The starting design was a 66-residue minibinder directed against lysozyme.

Target sequence: MTTATMPCCNALGREIIRAAEGLRLDAYLCPAGIPTIGYGHTGGVKMGDTITREQADFLLSMDLADVERQVASAVKVPLSSNEFAALCSFVFNLGIGRLRGSTLLARLNAGDKVSAAEQFLVWNKSGGKVLPGLAKRREAERALFLTPDQVAA

Starting binder sequence: QSRPLEILFRLIRIAAKNGNREEFEAAVKDFKKHVKKNPGDFDARQIKIALRFFEKFFKSFEKEDQ

Backbone model:
Amino acid sequence: MTTATMPCCNALGREIIRAAEGLRLDAYLCPAGIPTIGYGHTGGVKMGDTITREQADFLLSMDLADVERQVASAVKVPLSSNEFAALCSFVFNLGIGRLRGSTLLARLNAGDKVSAAEQFLVWNKSGGKVLPGLAKRREAERALFLTPDQVAA
Amino acid sequence: QSRPLEILFRLIRIAAKNGNREEFEAAVKDFKKHVKKNPGDFDARQIKIALRFFEKFFKSFEKEDQ
């Protein structure tokens, strides 16, 4: 169980996602008309569903399982826990297709992590306009990506 | 002690990711025991919703293996 595990989005990455997505315990329709609950979860939601905060955290972990696999598959260089988590938050928001087609991924896979980190900042628009909430999220992801993991003494 | 529900959810998630139906069903059974002993944590509707999502999650890994 513990020896061959997929890398996981750490608590810092999960907090970026929670802060940006917000929490809804009762099902609602997103702008695209899709039943949504928890931290932006859309799979298998029925209008009228109500969940606990603990269930919302489970659903986030469910959704992150797919994102974790996608990030691990796309990145060809070793990642720290914080680097991995920042990428998971990015992909959770924008989708794996956006990462795969990005200058961010190209620079990351070439080993240039400093240059890759700057590319988070370019993904701050919706409908051609910079959105402050997206800009803030990209800044937090870049900062996490650049933060070294704790070093054992 | 203070985190039995968190542990149960982690076990469900791990069993599903590993495709281990036997471990998954055992963890879900333990979830059912927990909510029966702790009726303030989940109401009957929330239990049904949780079980629905657990099964959906497990099946998502079966499809990727196929």
């Amino acid at each position: 169980m513990t020896t061959a595990t997929m890398p996981c989005c750490n608590a810092l990455g999960r907090e970026i996602i929670r802060a940006a997505e917000g929490l809804r315990l009762d099902a609602y329709l997103c702008p695209a008309g899709i039943p949504t609950i928890g931290y932006g979860h859309t799979g298998g939601v029925k209008m009228g569903d109500t969940i606990t905060r603990e269930q919302a955290d489970f659903l986030l972990s469910m959704d992150l399982a797919d994102v974790e696999r996608q990030v691990a598959s796309a990145v060809k260089v070793p990642l720290s826990s914080n680097e991995f988590a920042a990428l998971c938050s990015f992909v959770f928001n924008l989708g794996i297709g956006r990462l795969r087609g990005s200058t961010l991924l190209a620079r990351l896979n070439a080993g240039d992590k400093v240059s890759a980190a700057e590319q988070f900042l370019v993904w701050n628009k919706s409908g051609g306009k910079v959105l402050p909430g997206l800009a803030k999220r990209r800044e937090a992801e870049r900062a996490l990506f650049l933060t070294p993991d704790q070093v054992a003494a | 002690q203070s985190r039995p529900l968190e542990i149960l959810f982690r076990l469900i998630r791990i069993a599903a990711k590993n495709g281990n139906r036997e471990e998954f069903e055992a963890a879900v059974k333990d979830f059912k025991k927990h909510v029966k002993k702790n009726p303030g944590d989940f109401d009957a509707r929330q239990i049904k919703i949780a079980l629905r999502f657990f099964e959906k999650f497990f099946k998502s890994f079966e499809k990727e293996d196929q």

All structures and outcomes described here were computed, with effects on binding inferred from modelled complexes rather than measured.

The binder engaged the target mainly through its first and third helices. Helix 1 lay along the target helix bearing Glu54, Phe58 and Ala65. From helix 3, Phe53, Phe54 and Phe57 covered a patch formed by the target's His41, Phe58, Leu59 and Met62, while Arg45, Gln46, Ile49 and Arg52 met the target loop spanning Gly44 to Thr50. Each round altered the best design so far, called the parent.

## Round 1: Leu5 and Lys17

Changing leucine 5 to arginine and lysine 17 to alanine was predicted to be deleterious. In helix 1, Leu5 had touched the target's Glu54, and Lys17 had rested on Ala65 and formed a salt bridge with Glu68. Alanine cannot make that bridge, but no reliable complex emerged, and neither substitution could be blamed individually.

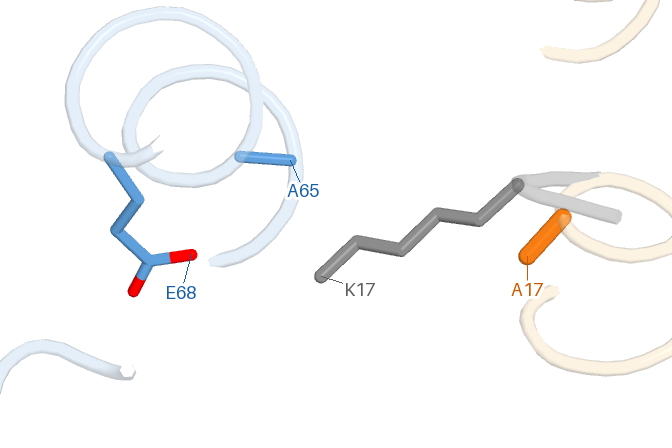
Lysine 17 to alanine near target Ala65 and Glu68, with the old side chain gray, the new one orange and target residues blue. Each close-up shows one of several predicted models, with close polar atoms joined by dashes; the description keeps to bonds found in a majority of the models.

## Round 2: Arg45 and Ile49

Arginine 45 to tyrosine, with isoleucine 49 to phenylalanine, made predicted binding much weaker. Arg45 had hydrogen-bonded to the backbone of the target's Gly48, and Ile49 had leaned on Asp49. The variant's placement was uncertain, perhaps because two aromatic rings crowded this loop.

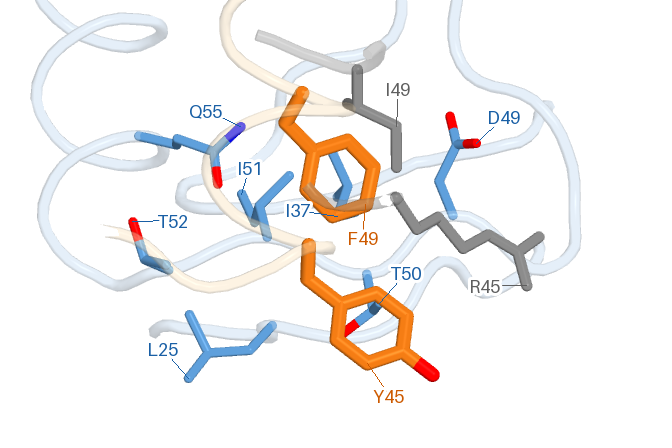
Arginine 45 to tyrosine and isoleucine 49 to phenylalanine beside target Asp49, Thr50 and Ile51.

## Round 3: Ala16

Alanine 16 to valine produced a far better predicted binder. Alanine had made no consistent target contact, whereas valine reached from helix 1 to the target's Met62, probably filling a hydrophobic gap. The binder's Arg13 also gained Met62, and Arg45 and Ile49 gained Thr50, although Phe57 left Ala65. This variant became the parent.

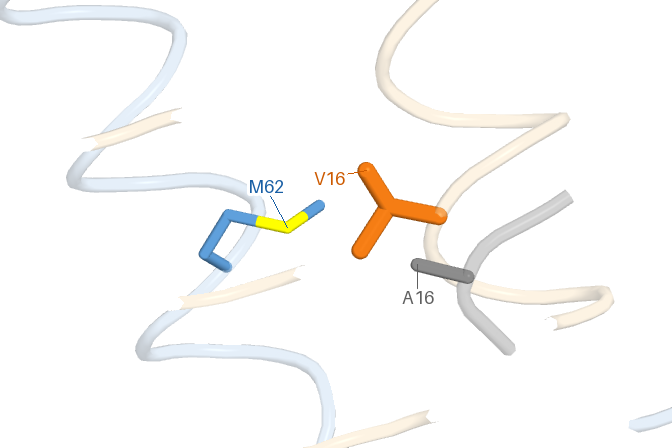
Alanine 16 to valine beside target Met62.

## Round 4: Ala50 and Arg52

Alanine 50 to isoleucine and arginine 52 to alanine were together expected to hurt severely. Ala50 had sat against the target's Gln55, while Arg52 had bonded to the Gly44 backbone and paired with Asp49. Crowding at the first site or lost polar bonds at the second could explain why no dependable binding mode was found.

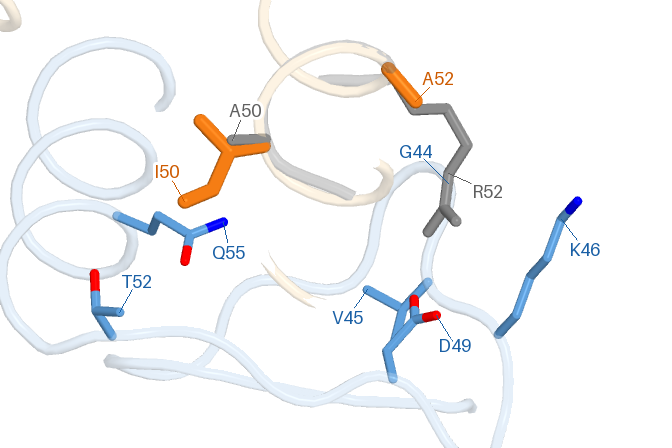
Alanine 50 to isoleucine and arginine 52 to alanine near target Gly44, Asp49 and Gln55.

## Round 5: Lys17 and Arg45

Lysine 17 to phenylalanine, with arginine 45 to glutamine, was predicted to be neutral. Phe17 gave up the salt bridge to the target's Glu68 but covered Met62 as well as Ala65, while Gln45 lost arginine's contact with Thr50. Gains and losses may have cancelled, and the parent was retained.

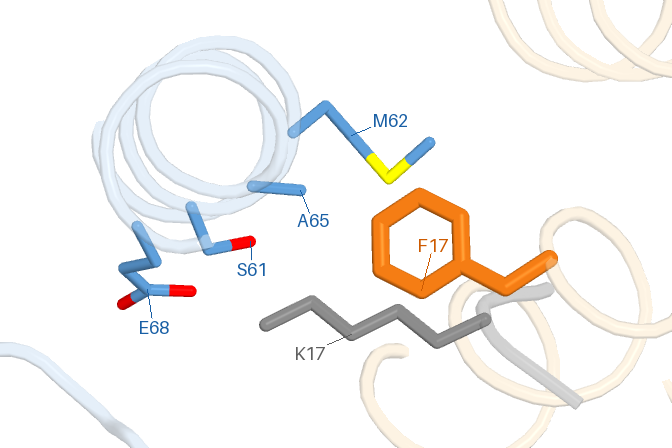
Lysine 17 to phenylalanine near target Met62, Ala65 and Glu68.

## Round 6: Phe53 and Lys56

Phenylalanine 53 to leucine, with lysine 56 to histidine, was predicted to be strongly deleterious. Phe53 had nestled among the target's His41, Gly44, Val45 and Leu59, and Lys56 had lain across Gly43 and Gly44. Shorter side chains might cover this surface poorly, though the complex was too uncertain to tell.

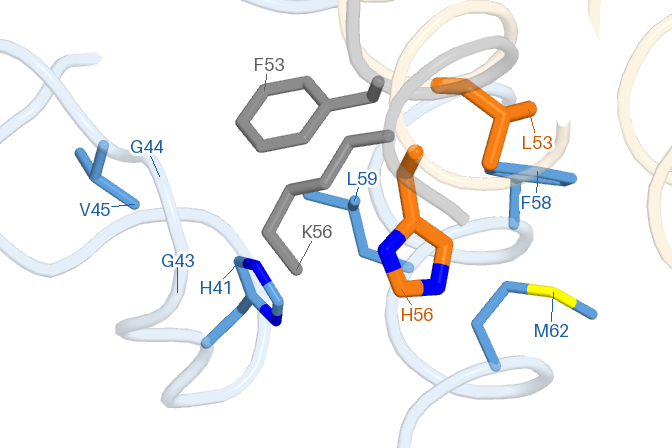
Phenylalanine 53 to leucine and lysine 56 to histidine near target His41, Gly43, Gly44 and Leu59.

## Round 7: Phe42 and Phe57

Phenylalanine 42 to proline and phenylalanine 57 to lysine gave a much poorer predicted binder. Pro42, in a binder loop, lost the ring's contacts with the target's Thr52 and Gln55. Lys57 kept Met62 and formed salt bridges with Asp63 and Asp66, but abandoned His41, Phe58 and Leu59. The new charge pairs apparently could not repay the lost packing.

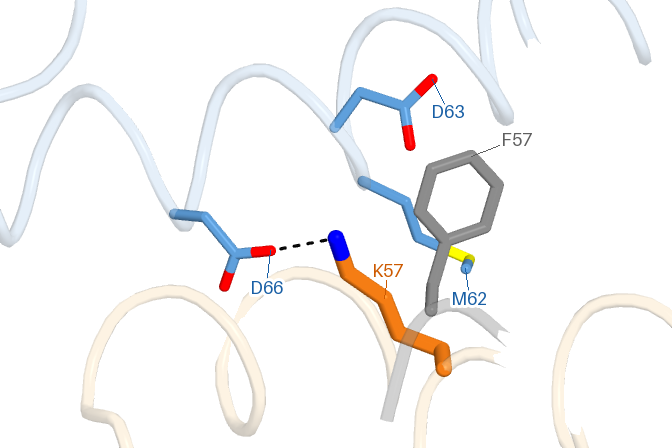
Phenylalanine 57 to lysine near target Met62, Asp63 and Asp66.

## Round 8: Asp43

With aspartate 43 changed to threonine, predicted binding was far weaker. This loop residue had made no persistent target contact. The binder now sat differently, with Thr43 grazing the target's Ala65 and Arg69, a shift that the local contacts did not explain.

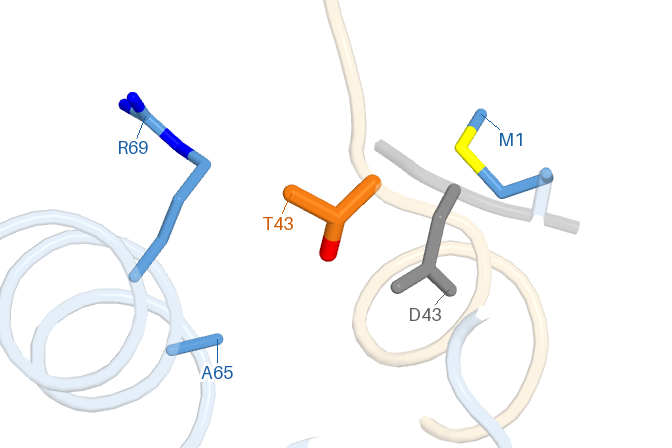
Aspartate 43 to threonine with target Ala65 and Arg69.

## Round 9: Lys56

Lysine 56 to histidine alone was expected to hurt badly, and it left no convincing complex. Lysine's flexible chain probably followed the target backbone at Gly43 and Gly44 better than a short, rigid ring. This substitution could have accounted for round 6, leaving the effect of Leu53 unknown.

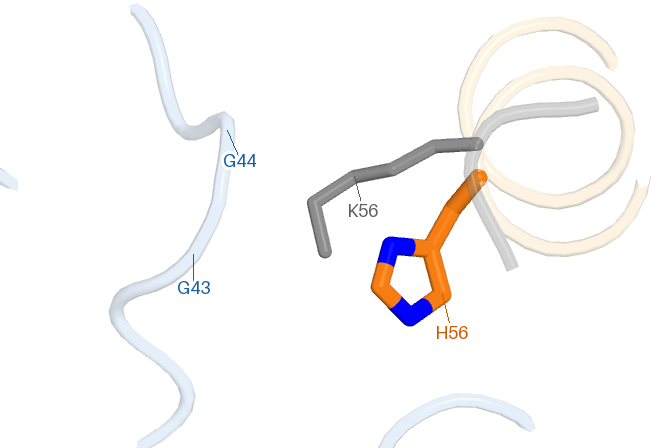
Lysine 56 to histidine beside target Gly43 and Gly44.

## Round 10: Leu5

Leucine 5 to histidine weakened predicted binding. Histidine packed against the target's Glu54, which leucine only brushed in this parent, but the binder's Gln46 lost its contact with Thr50. Closer local contact was evidently not enough.

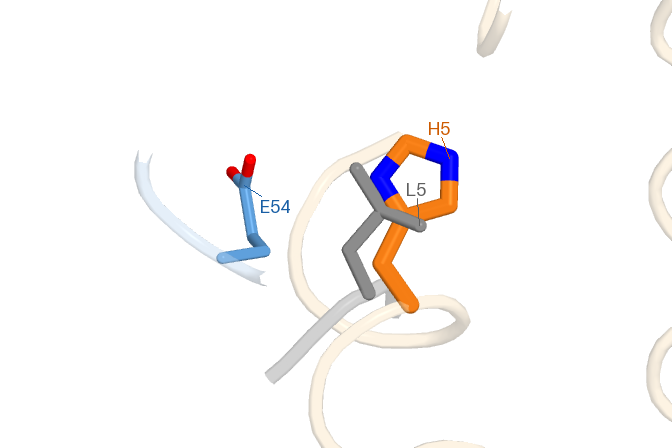
Leucine 5 to histidine beside target Glu54.

## Round 11: Gln46 and Ile49

Glutamine 46 to asparagine, with isoleucine 49 to valine, was predicted to be beneficial. Asn46 kept the backbone hydrogen bond to the target's Gln55, replaced packing on Thr50 with a hydrogen bond to its backbone, and touched Thr52. Val49 kept Asp49 and traded Thr50 for Ile51. Shorter side chains seemed to suit this loop, and both passed into the new parent.

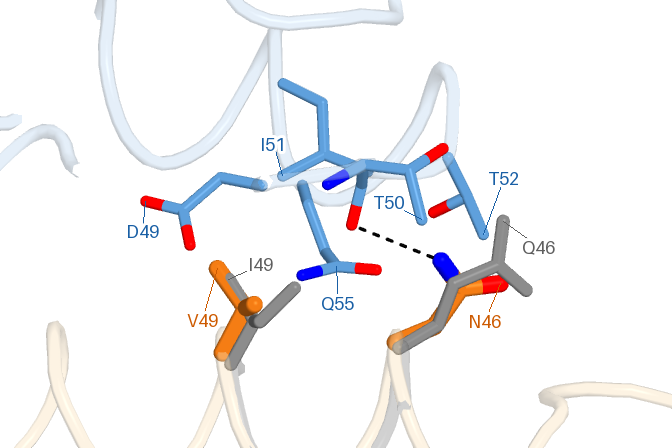
Glutamine 46 to asparagine and isoleucine 49 to valine along target Asp49 to Thr52 and Gln55.

## Round 12: Phe54

Phenylalanine 54 to tyrosine was predicted to be highly deleterious. Phe54 had packed against the target's Phe58, and the variant could not be placed reliably. The added hydroxyl may have lacked room or a hydrogen-bonding partner in these nonpolar surroundings.

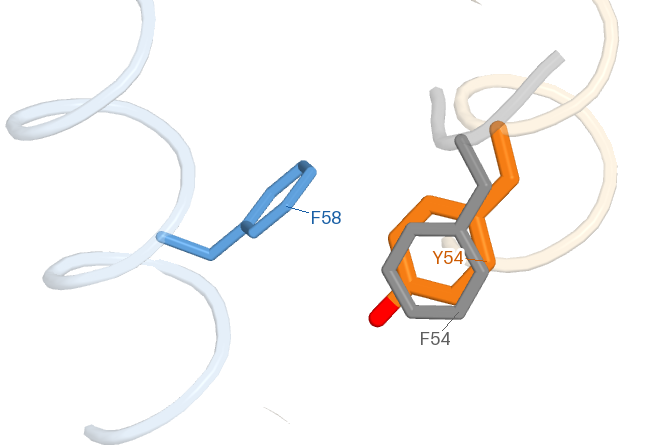
Phenylalanine 54 to tyrosine beside target Phe58.

## Round 13: Phe9

Phenylalanine 9 to valine yielded a far poorer predicted binder. The ring had spanned the target's Glu54, Gln55 and Phe58, but valine reached only Phe58. The binder's Ile12, Lys17 and Phe42 also lost contacts. A short, branched side chain perhaps lacked the reach needed here.

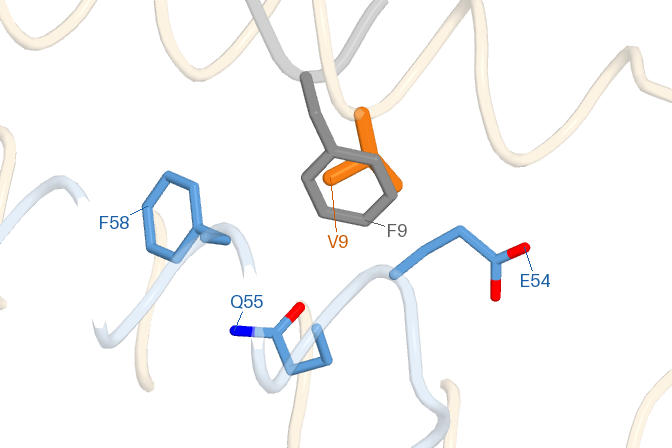
Phenylalanine 9 to valine near target Glu54, Gln55 and Phe58.

## Round 14: Asn46 and Val49

Changing both asparagine 46 and valine 49 to histidine sharply weakened predicted binding. No trustworthy complex preserved Asn46's bond to the target's Thr50 or Val49's packing on Asp49 and Ile51. As in round 2, rings may have been too bulky for this loop.

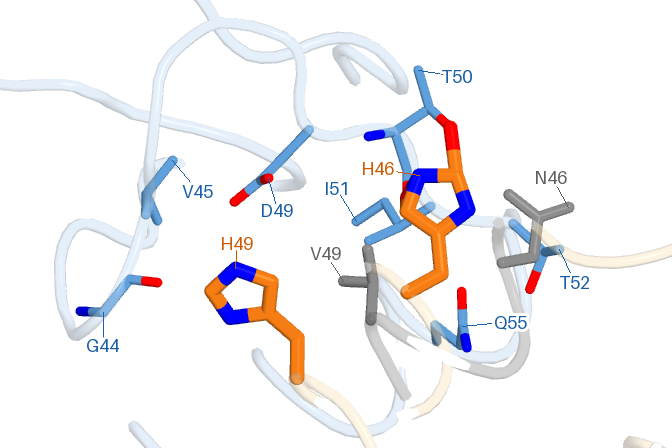
Asparagine 46 and valine 49, each to histidine, near target Asp49, Thr50, Ile51 and Thr52.

## Round 15: Lys17 and Arg52

Lysine 17 to tryptophan, with arginine 52 to glutamate, was expected to hurt greatly. The pair removed the side chains that had formed salt bridges with the target's Glu68 and Asp49, respectively. The binder's position became uncertain, and the two effects could not be separated.

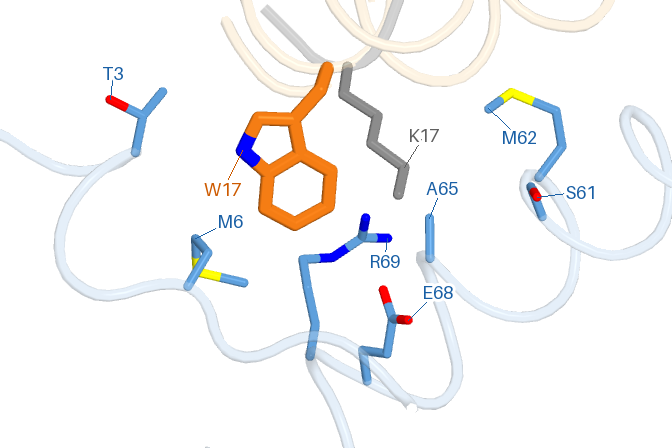
Lysine 17 to tryptophan near target Met62, Ala65 and Glu68.

## Round 16: Ile12

Isoleucine 12 to glutamine made a poorer predicted binder. Both side chains touched the target's Phe58, but the variant adopted a different orientation. A polar amide was probably a worse neighbor for that ring than a hydrocarbon.

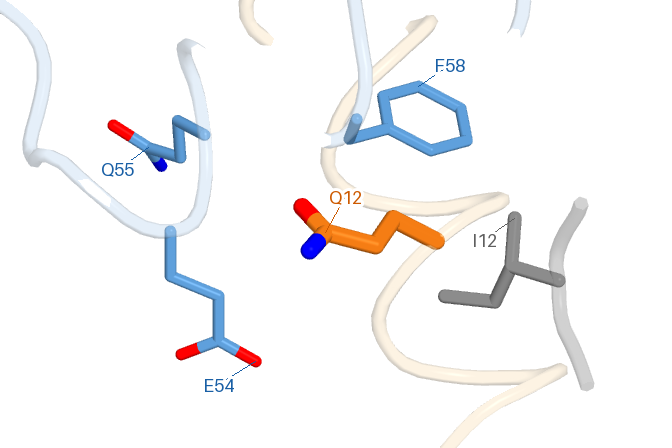
Isoleucine 12 to glutamine near target Phe58.

## Round 17: Leu5 and Phe53

Leucine 5 to lysine, with phenylalanine 53 to tyrosine, was predicted to be deleterious. Lys5 added a salt bridge to the target's Glu54, while Tyr53 kept His41, Gly44 and Leu59 but lost Val45. The binder's Arg13 and Phe42 also lost contacts. Again, a new salt bridge did not ensure improvement.

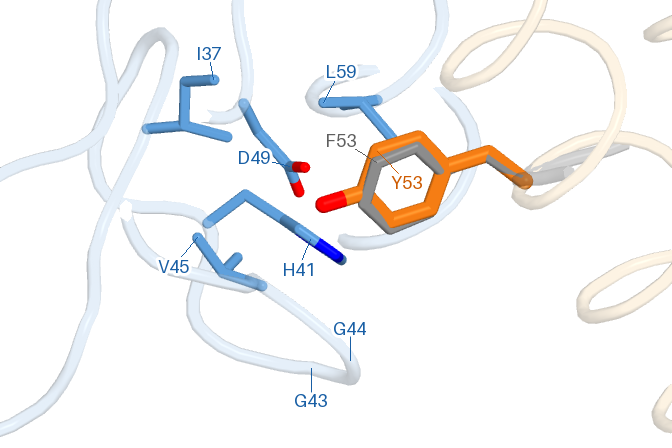
Phenylalanine 53 to tyrosine among target His41, Gly44, Val45 and Leu59.

## Round 18: Arg52

Arginine 52 to glutamate alone left predicted binding far weaker, without a credible complex. Although arginine lay near the target's like-charged Lys46, its bonds to Gly44 and Asp49 apparently mattered more. Glutamate could supply neither and would tend to repel Asp49. This substitution could by itself explain round 15.

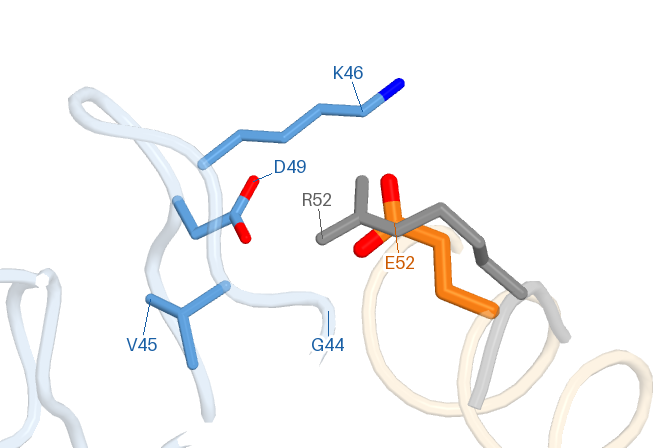
Arginine 52 to glutamate near target Gly44, Lys46 and Asp49.

## Round 19: Phe9 and Asp43

Phenylalanine 9 to methionine, with aspartate 43 to threonine, strengthened predicted binding, and both were kept. Met9 touched only the target's Glu54, and Thr43 made no lasting contact. The binder's Val16 gained Phe58, but Ile12 lost it, Lys17 lost Glu68, and Lys56 lost Gly43. These contacts did not readily explain the gain. Since Thr43 alone had been predicted to hurt an earlier parent, its effect may depend on context.

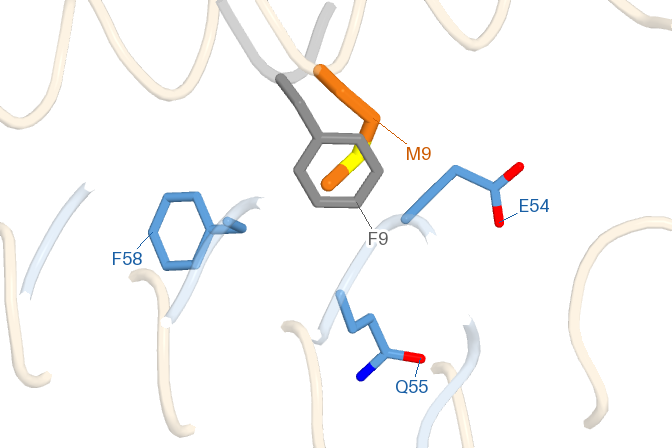
Phenylalanine 9 to methionine near target Glu54, Gln55 and Phe58.

## What the predictions favor

The best design carried Met9, Val16, Thr43, Asn46 and Val49. It had a confidently modelled interface and was a far better predicted binder than the starting design.

Final binder sequence: QSRPLEILMRLIRIAVKNGNREEFEAAVKDFKKHVKKNPGDFTARNIKVALRFFEKFFKSFEKEDQ

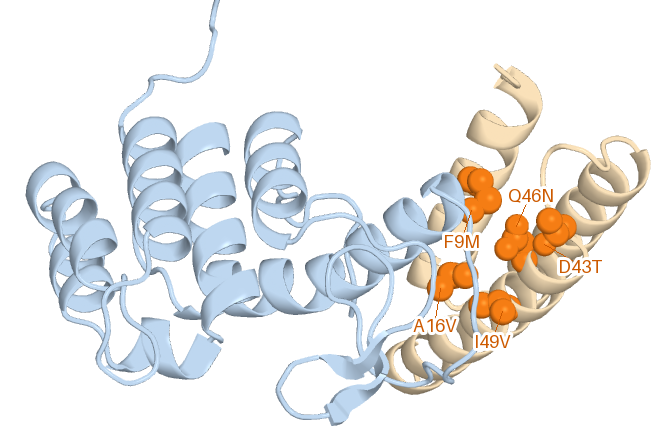
The final complex, with the target pale blue, the binder pale orange and side chains that differ from the start as orange spheres.

The predictions favor hydrophobic coverage of the target's His41, Phe58, Leu59 and Met62, supplied by binder phenylalanines at 53, 54 and 57 and valine at 16. Against the target loop, they favor the compact pair Asn46 and Val49, arginine at 52 to engage Gly44 and Asp49, and a flexible lysine at 56. In helix 1, they favor nonpolar residues at 5 and 12 and a longer side chain than valine at 9.

They disfavor a hydroxyl at 54, an acid at 52 and histidine at 56. On the less direct evidence of paired substitutions, they also argue against rings at 45, 46 and 49, and against trading aromatic packing for salt bridges.